# A nanobody against a DUF2267 domain-containing protein

The target is a DUF2267 domain-containing protein from Actinomycetes.

Target sequence: MNEIVELIRRRACLAESRDAERAAHAVLRTLSERISPEAAASLAVQLPAGLADDLRPGGGRGERFELEDFVGRIAHRADLTDPEAVHRAGVVLAVLGRETVQVADEVWDVLPEPLRHLVAARAA

Starting nanobody, numbered sequentially rather than by an antibody scheme: QVQLVESGGGLVQPGGSLRLSCAASGFTFSKAGMNWYRQVPGQGLEWVTSIRSSGSTRYADSVKGRFTVSRDNPKSTVSLQMNSLKPEDTGVYYCMALTLGESILMHWGQGTQVTVSS

Computed backbone of the complex, before any changes:
Amino acid sequence: MNEIVELIRRRACLAESRDAERAAHAVLRTLSERISPEAAASLAVQLPAGLADDLRPGGGRGERFELEDFVGRIAHRADLTDPEAVHRAGVVLAVLGRETVQVADEVWDVLPEPLRHLVAARAA
Amino acid sequence: QVQLVESGGGLVQPGGSLRLSCAASGFTFSKAGMNWYRQVPGQGLEWVTSIRSSGSTRYADSVKGRFTVSRDNPKSTVSLQMNSLKPEDTGVYYCMALTLGESILMHWGQGTQVTVSS
């Protein structure tokens, strides 16, 4: 069983684990487009094989996403509306970065500012 | 101040049509994603359809082929054409704007009643 996926399912109030998996895949694949091979490898070694495969090395140089672009890529990959993509991406990022694994600064730096702020505000 | 005002609801017989409108103000409409939700009696809030700032649309399976969403950016309005209406479509229809600017915000209208009954 994938504990990260189950946490995402519970936090996002999803009925099925496959919906949580789809959201996790969408976020990780989208991140992989902008993060460096080093950041991708650092994150991948902390993830179960099913999720680690989303983080292909060699693509990005740490360029920040525009918010609309980030949300749209996730919505497309997960077959979601934009509002639902925002919700599930926030949960995935919070579970990864605050509850389970160590996320390199570069990964946070590629996130659109409003989403990064939303995830960080959960610590307060 | 953000406002979304729905209109066009009413009573209609099964098989009939209605056109809902949502007039928006207080934000950059052309950059917002616009959404329709409905509150059906005895059920929770249900997503109906979305139209992105790009014009790209999505529909709930229960309304595909019967409902058409459109937007008029110069007039800051989003519209929902509802054809072949069924009693199951009865509910309060809400317009919602998702703004993805410096903050992520969801703005809701007050709703308009649609009743499909013989």

Every structure and binding outcome here is a computed prediction, not a measurement.

## CDR2 and the target's D82

The starting nanobody is our first reference, the design a mutant has to beat. What happens with N35→D and R52→P, given that its N35 grazes the target's P83 and its R52 forms a salt bridge with the target's D82?

Predicted binding is far weaker, and the mutant cannot be placed reliably on the target. Losing the salt bridge is a plausible cause, though proline could also distort CDR2, and D35 adds a negative charge near an acidic surface.

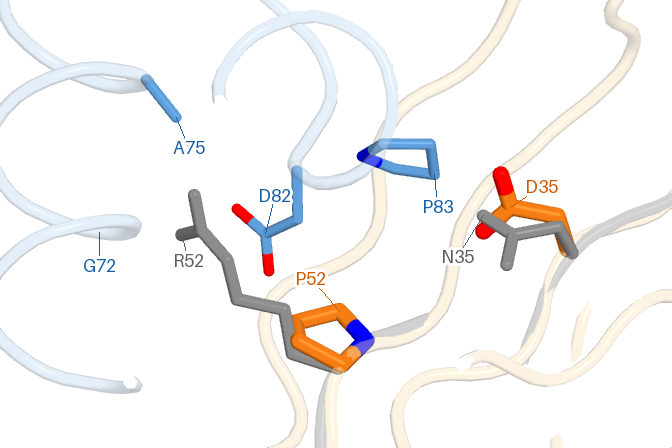
R52→P and N35→D laid onto the reference pose, with old side chains in gray, new ones in orange, and target residues G72, A75, D82 and P83 in blue. The close-ups each come from a single predicted structure, whose polar contacts are dashed; only those that persist from model to model count as bonds in the text.

Can an aromatic ring stand in for the arginine? R52→F comes with E102→P, at a CDR3 position that only brushes the target's P114.

The pair makes predicted binding much weaker and leaves the pose uncertain. Phenylalanine has no charge to offer D82, and proline may constrain CDR3 unfavorably.

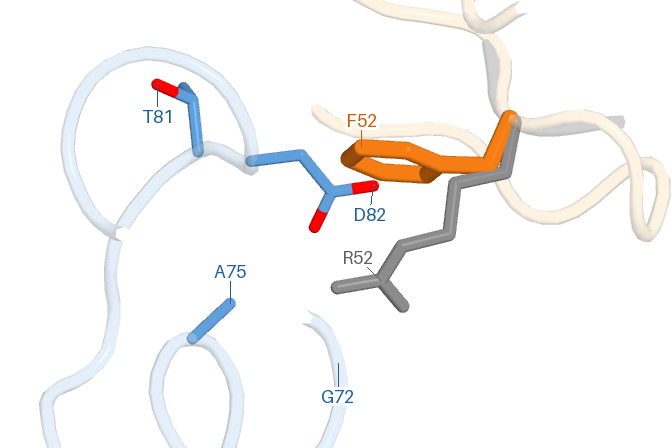
R52→F laid onto the reference pose, beside target residues G72, A75, T81 and D82.

What about R52→Y with E102→M, which puts a hydroxyl-bearing ring in place of D82's partner and a flexible chain at the light P114 contact?

Again predicted binding is far weaker, with no dependable pose. All three mutants remove R52, which suggests that its charge matters, although none changes it alone.

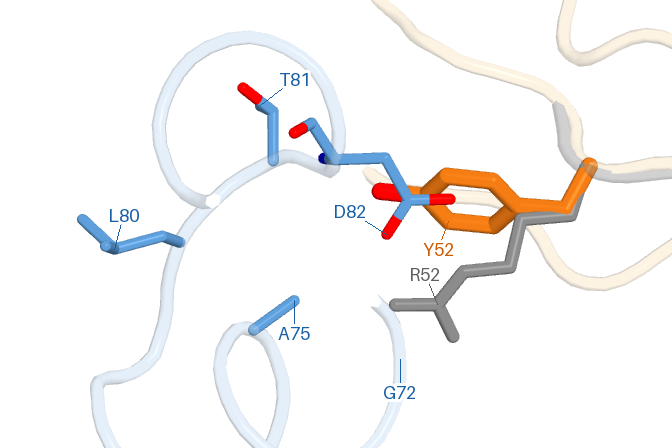
R52→Y laid onto the reference pose, near target residues G72, A75, L80, T81 and D82.

## CDR3 and the patch around L67

The binder's I104 nestles against the target's L67, V86, P114 and L115, while its G101 skims L67 and P114. How does added bulk fare, in the form of G101→I and I104→W?

The mutant is predicted to bind much more weakly, and its placement is unresolved. Tryptophan may not fit the space isoleucine fills, or the loop may need glycine's flexibility.

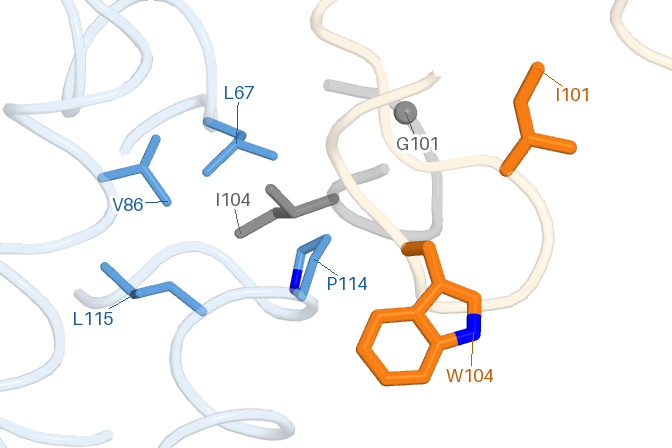
I104→W and G101→I laid onto the reference pose, against target residues L67, V86, P114 and L115.

## CDR2 and the loop from D79 to T81

The binder's R58 forms a salt bridge with the target's D79, hydrogen bonds to that residue's backbone and leans on L80. What follows from R58→K together with I104→S, which shrinks the side chain facing L67 and V86?

Far weaker predicted binding follows, without a trustworthy pose. Lysine keeps the charge but lacks arginine's broad hydrogen-bonding head, and serine gives up hydrophobic contact. Either could be responsible.

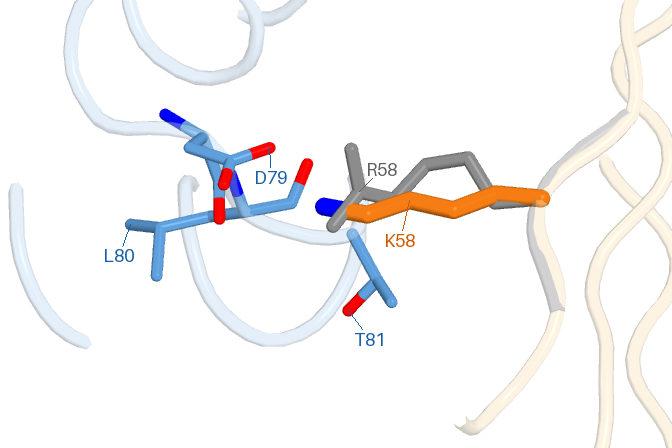
R58→K laid onto the reference pose, next to target residues D79, L80 and T81.

Suppose the D79 contact passes to a short amide, R58→N, while E102→F sets a ring at the edge near P114?

Predicted binding becomes much weaker, and no clear arrangement emerges. Asparagine may be too short to reach the target's loop, though the phenylalanine's share is unknown.

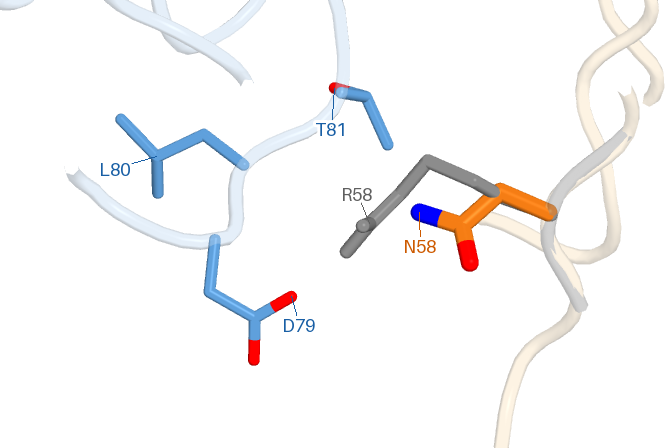
R58→N laid onto the reference pose, with target residues D79, L80 and T81.

Would a hydrophobic residue suit the spot beside D79 and L80? R58→I is paired with S103→N, where the binder's serine has only a glancing contact with P114.

This mutant, too, has far weaker predicted binding and an unreliable pose. Isoleucine cannot hydrogen bond through its side chain. Taken together, the R58 mutants hint that arginine's reach and polar head both count.

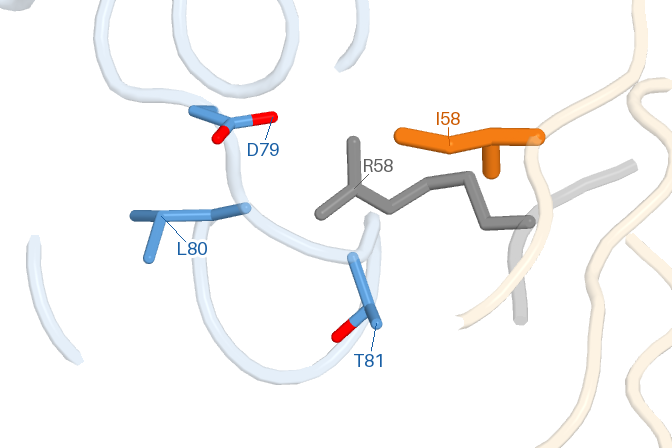
R58→I, shown with target residues D79, L80 and T81.

## Along CDR3

The binder's M106 rests on the target's P83, and its S103 just reaches P114. What do two glutamates do here, S103→E and M106→E?

Predicted binding is stronger, and this mutant becomes the reference, carrying both replacements forward. E103 still only brushes P114, while E106 touches P83 less than methionine did. These contacts do not explain the gain, and neither replacement can be credited alone.

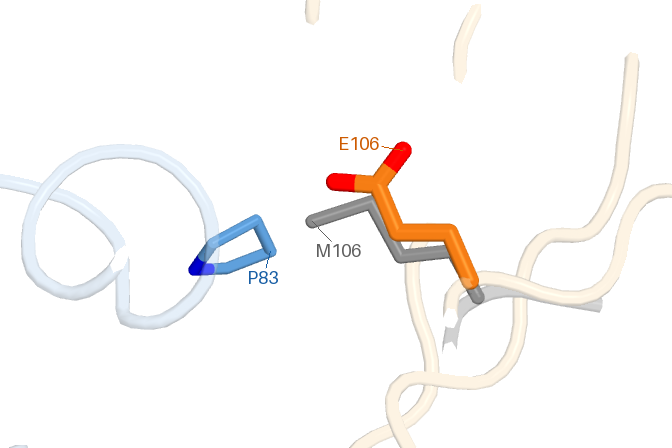
M106→E beside the target's P83.

How about N35→S in CDR1 with G101→R in CDR3, where the old residues lightly touch the target's P83 and its L67 and P114, respectively?

The result is much weaker predicted binding, with the pose in doubt. Such faint contacts explain little. Both positions have now changed in two unsuccessful mutants, so they may help to shape the binder itself.

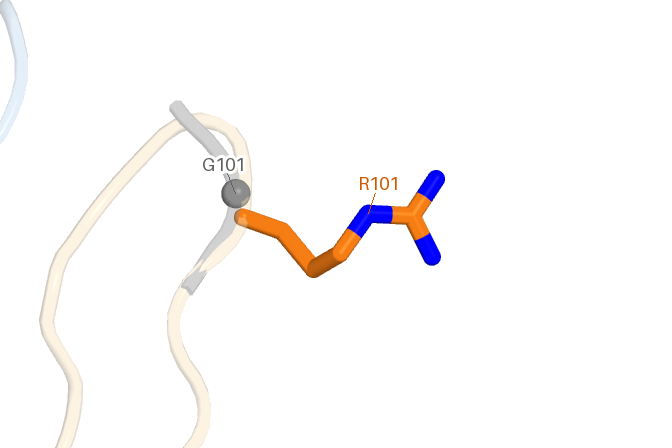
G101→R, with no target residue close enough to be drawn.

The binder's E103 sits at the fringe by P114, and its I104 faces the hydrophobic patch around L67. What comes of reversing the charge with E103→K and adding a ring with I104→F?

Predicted binding turns far weaker, and the complex has no convincing geometry. With tryptophan and serine also faring poorly, position 104 seems to favor a medium-sized aliphatic side chain, but the charge reversal may contribute.

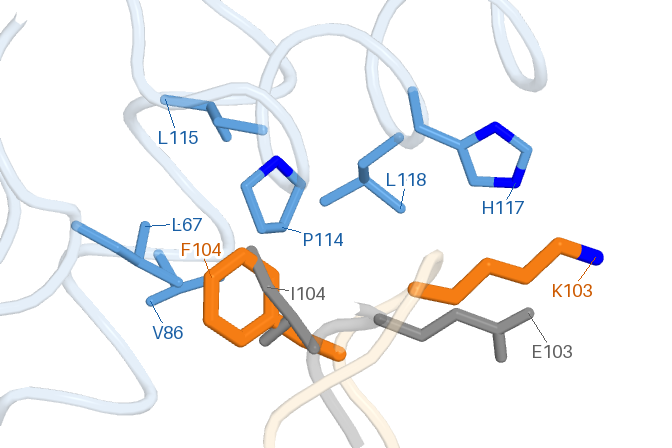
I104→F and E103→K laid onto the reference pose, near target residues L67, V86, P114, L115, H117 and L118.

The binder's L98 lies against the target's D82 and P83. What if it turns polar through L98→N, while E102→K flips the charge near P114?

Much weaker binding is predicted, again without a settled pose. Asparagine is near leucine in size, but probably covers the proline ring less well. The lysine's effect cannot be separated out.

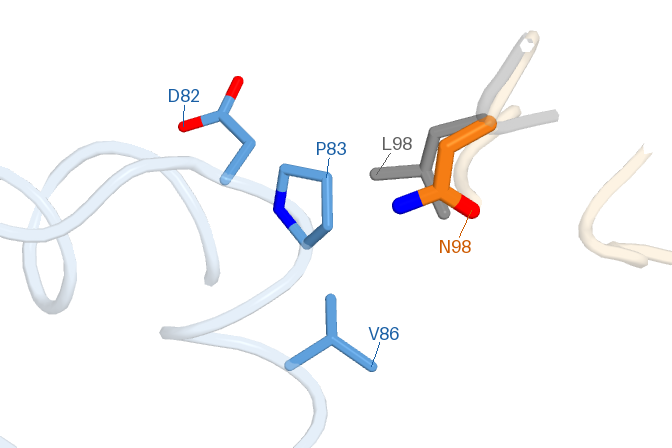
L98→N laid onto the reference pose, facing target residues D82, P83 and V86.

## Around the target's E68

In the reference, the binder's L100 contacts L67 and E68 on a target helix, and E102 still grazes P114. How do L100→Y and E102→Q change things?

They make predicted binding stronger, and both stay in the new reference. Y100 covers the target's V71 as well as L67 and E68. Q102 lies against the target's H117 and hydrogen bonds to it through its own backbone.

Elsewhere, the binder's R52 now touches E68 and the backbone of its S53 hydrogen bonds to that glutamate, while R58 loses its bond to D79's backbone and its packing against L80. The binder seems to settle toward the helix, perhaps helped by tyrosine's broader face, though the credit belongs to the pair.

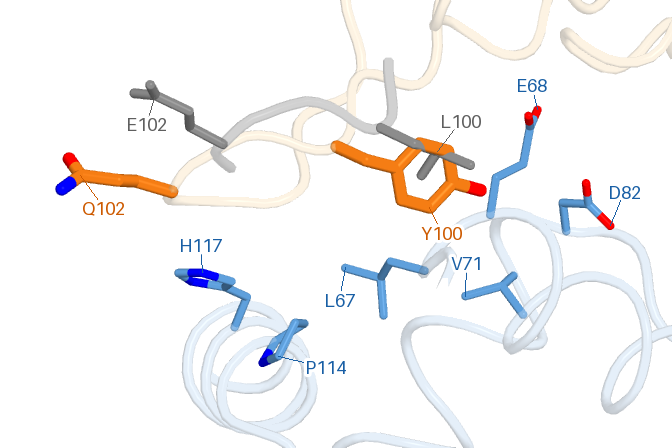
L100→Y and E102→Q among target residues L67, E68, V71, D82, P114 and H117.

The binder's S53 now hydrogen bonds to E68 through both backbone and side chain, and Y100 spans L67, E68 and V71. What is the effect of S53→V with a larger ring, Y100→W?

Predicted binding is weaker, so the reference stands. W100 keeps tyrosine's contacts, reaches the target's V86 and hydrogen bonds to E68. V53 keeps the backbone bond and touches E68, but has no hydroxyl. Losing that side-chain bond may outweigh the added contacts, or tryptophan may fit less comfortably.

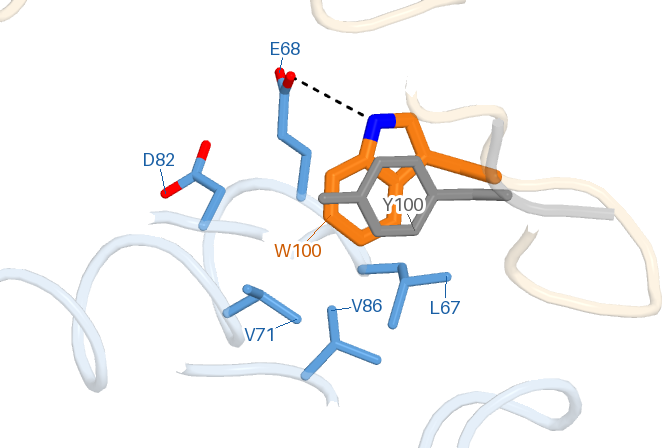
Y100→W with target residues L67, E68, V71, D82 and V86.

Could the ring move along the loop? Y100→I removes it from L67, E68 and V71, and I104→W adds one where isoleucine now meets L67 and V86.

For this mutant, predicted binding is far weaker and no pose is credible. The earlier mutant containing W104 fared similarly, which suggests crowding there, and isoleucine at 100 may also cover the helix poorly.

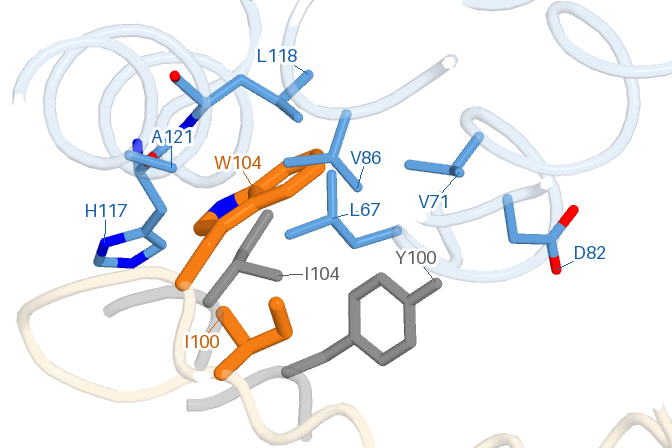
I104→W and Y100→I laid onto the reference pose, near target residues L67, V71, D82, V86, H117, L118 and A121.

In CDR1, the binder's A32 skims E68 and the backbone of G33 hydrogen bonds to it. Where do A32→I and G33→P lead?

They lead to much weaker predicted binding and an undetermined pose. Proline has no backbone NH to donate, so it probably breaks that bond, and isoleucine may crowd the approach.

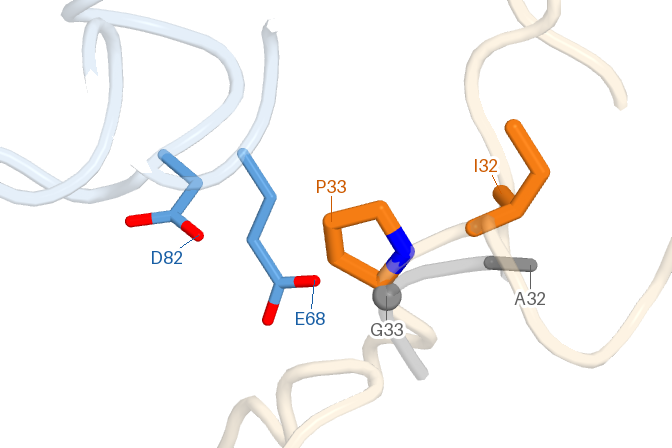
G33→P and A32→I beside target residues E68 and D82.

## The interface as a whole

The best design carries L100→Y, E102→Q, S103→E and M106→E. Its predicted binding is far stronger than that of the starting nanobody, although the modelled interface is only moderately confident.

Final sequence: QVQLVESGGGLVQPGGSLRLSCAASGFTFSKAGMNWYRQVPGQGLEWVTSIRSSGSTRYADSVKGRFTVSRDNPKSTVSLQMNSLKPEDTGVYYCMALTYGQEILEHWGQGTQVTVSS

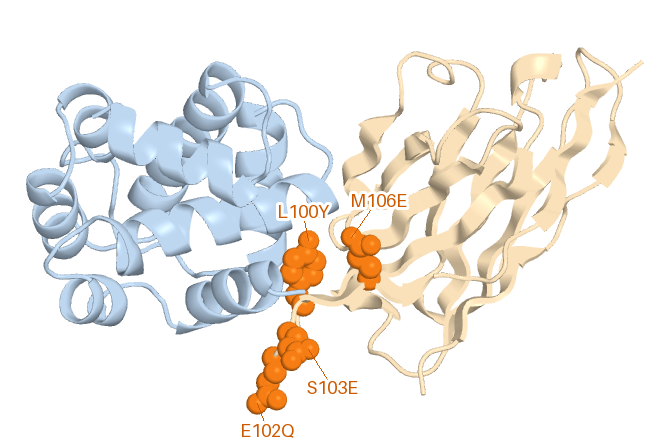
The final complex, with the target in pale blue, the binder in pale orange and the side chains that differ from the start as orange spheres.

Because replacements always came in pairs, preferences at single positions remain inferences. The predictions favor hydrogen-bond donors around the target's E68, supplied by the binder's G33 backbone and S53. They also favor arginine at binder position 52, bridging to D82, and at 58, which ends up bonded to the backbone of the target's L80.

On the hydrophobic surfaces, they favor tyrosine at binder position 100 over L67 and V71, isoleucine at 104 against L67 and V86, and leucine at 98 on P83. The binder's M96 on P83 and W47 on T81 also contribute contacts but were never varied. At the edges, the favored design has Q102 beside the target's H117 and glutamates at 103 and 106.

The predictions argue against removing either arginine, making position 104 aromatic or small and polar, disturbing N35, or replacing the glycines at 33 and 101.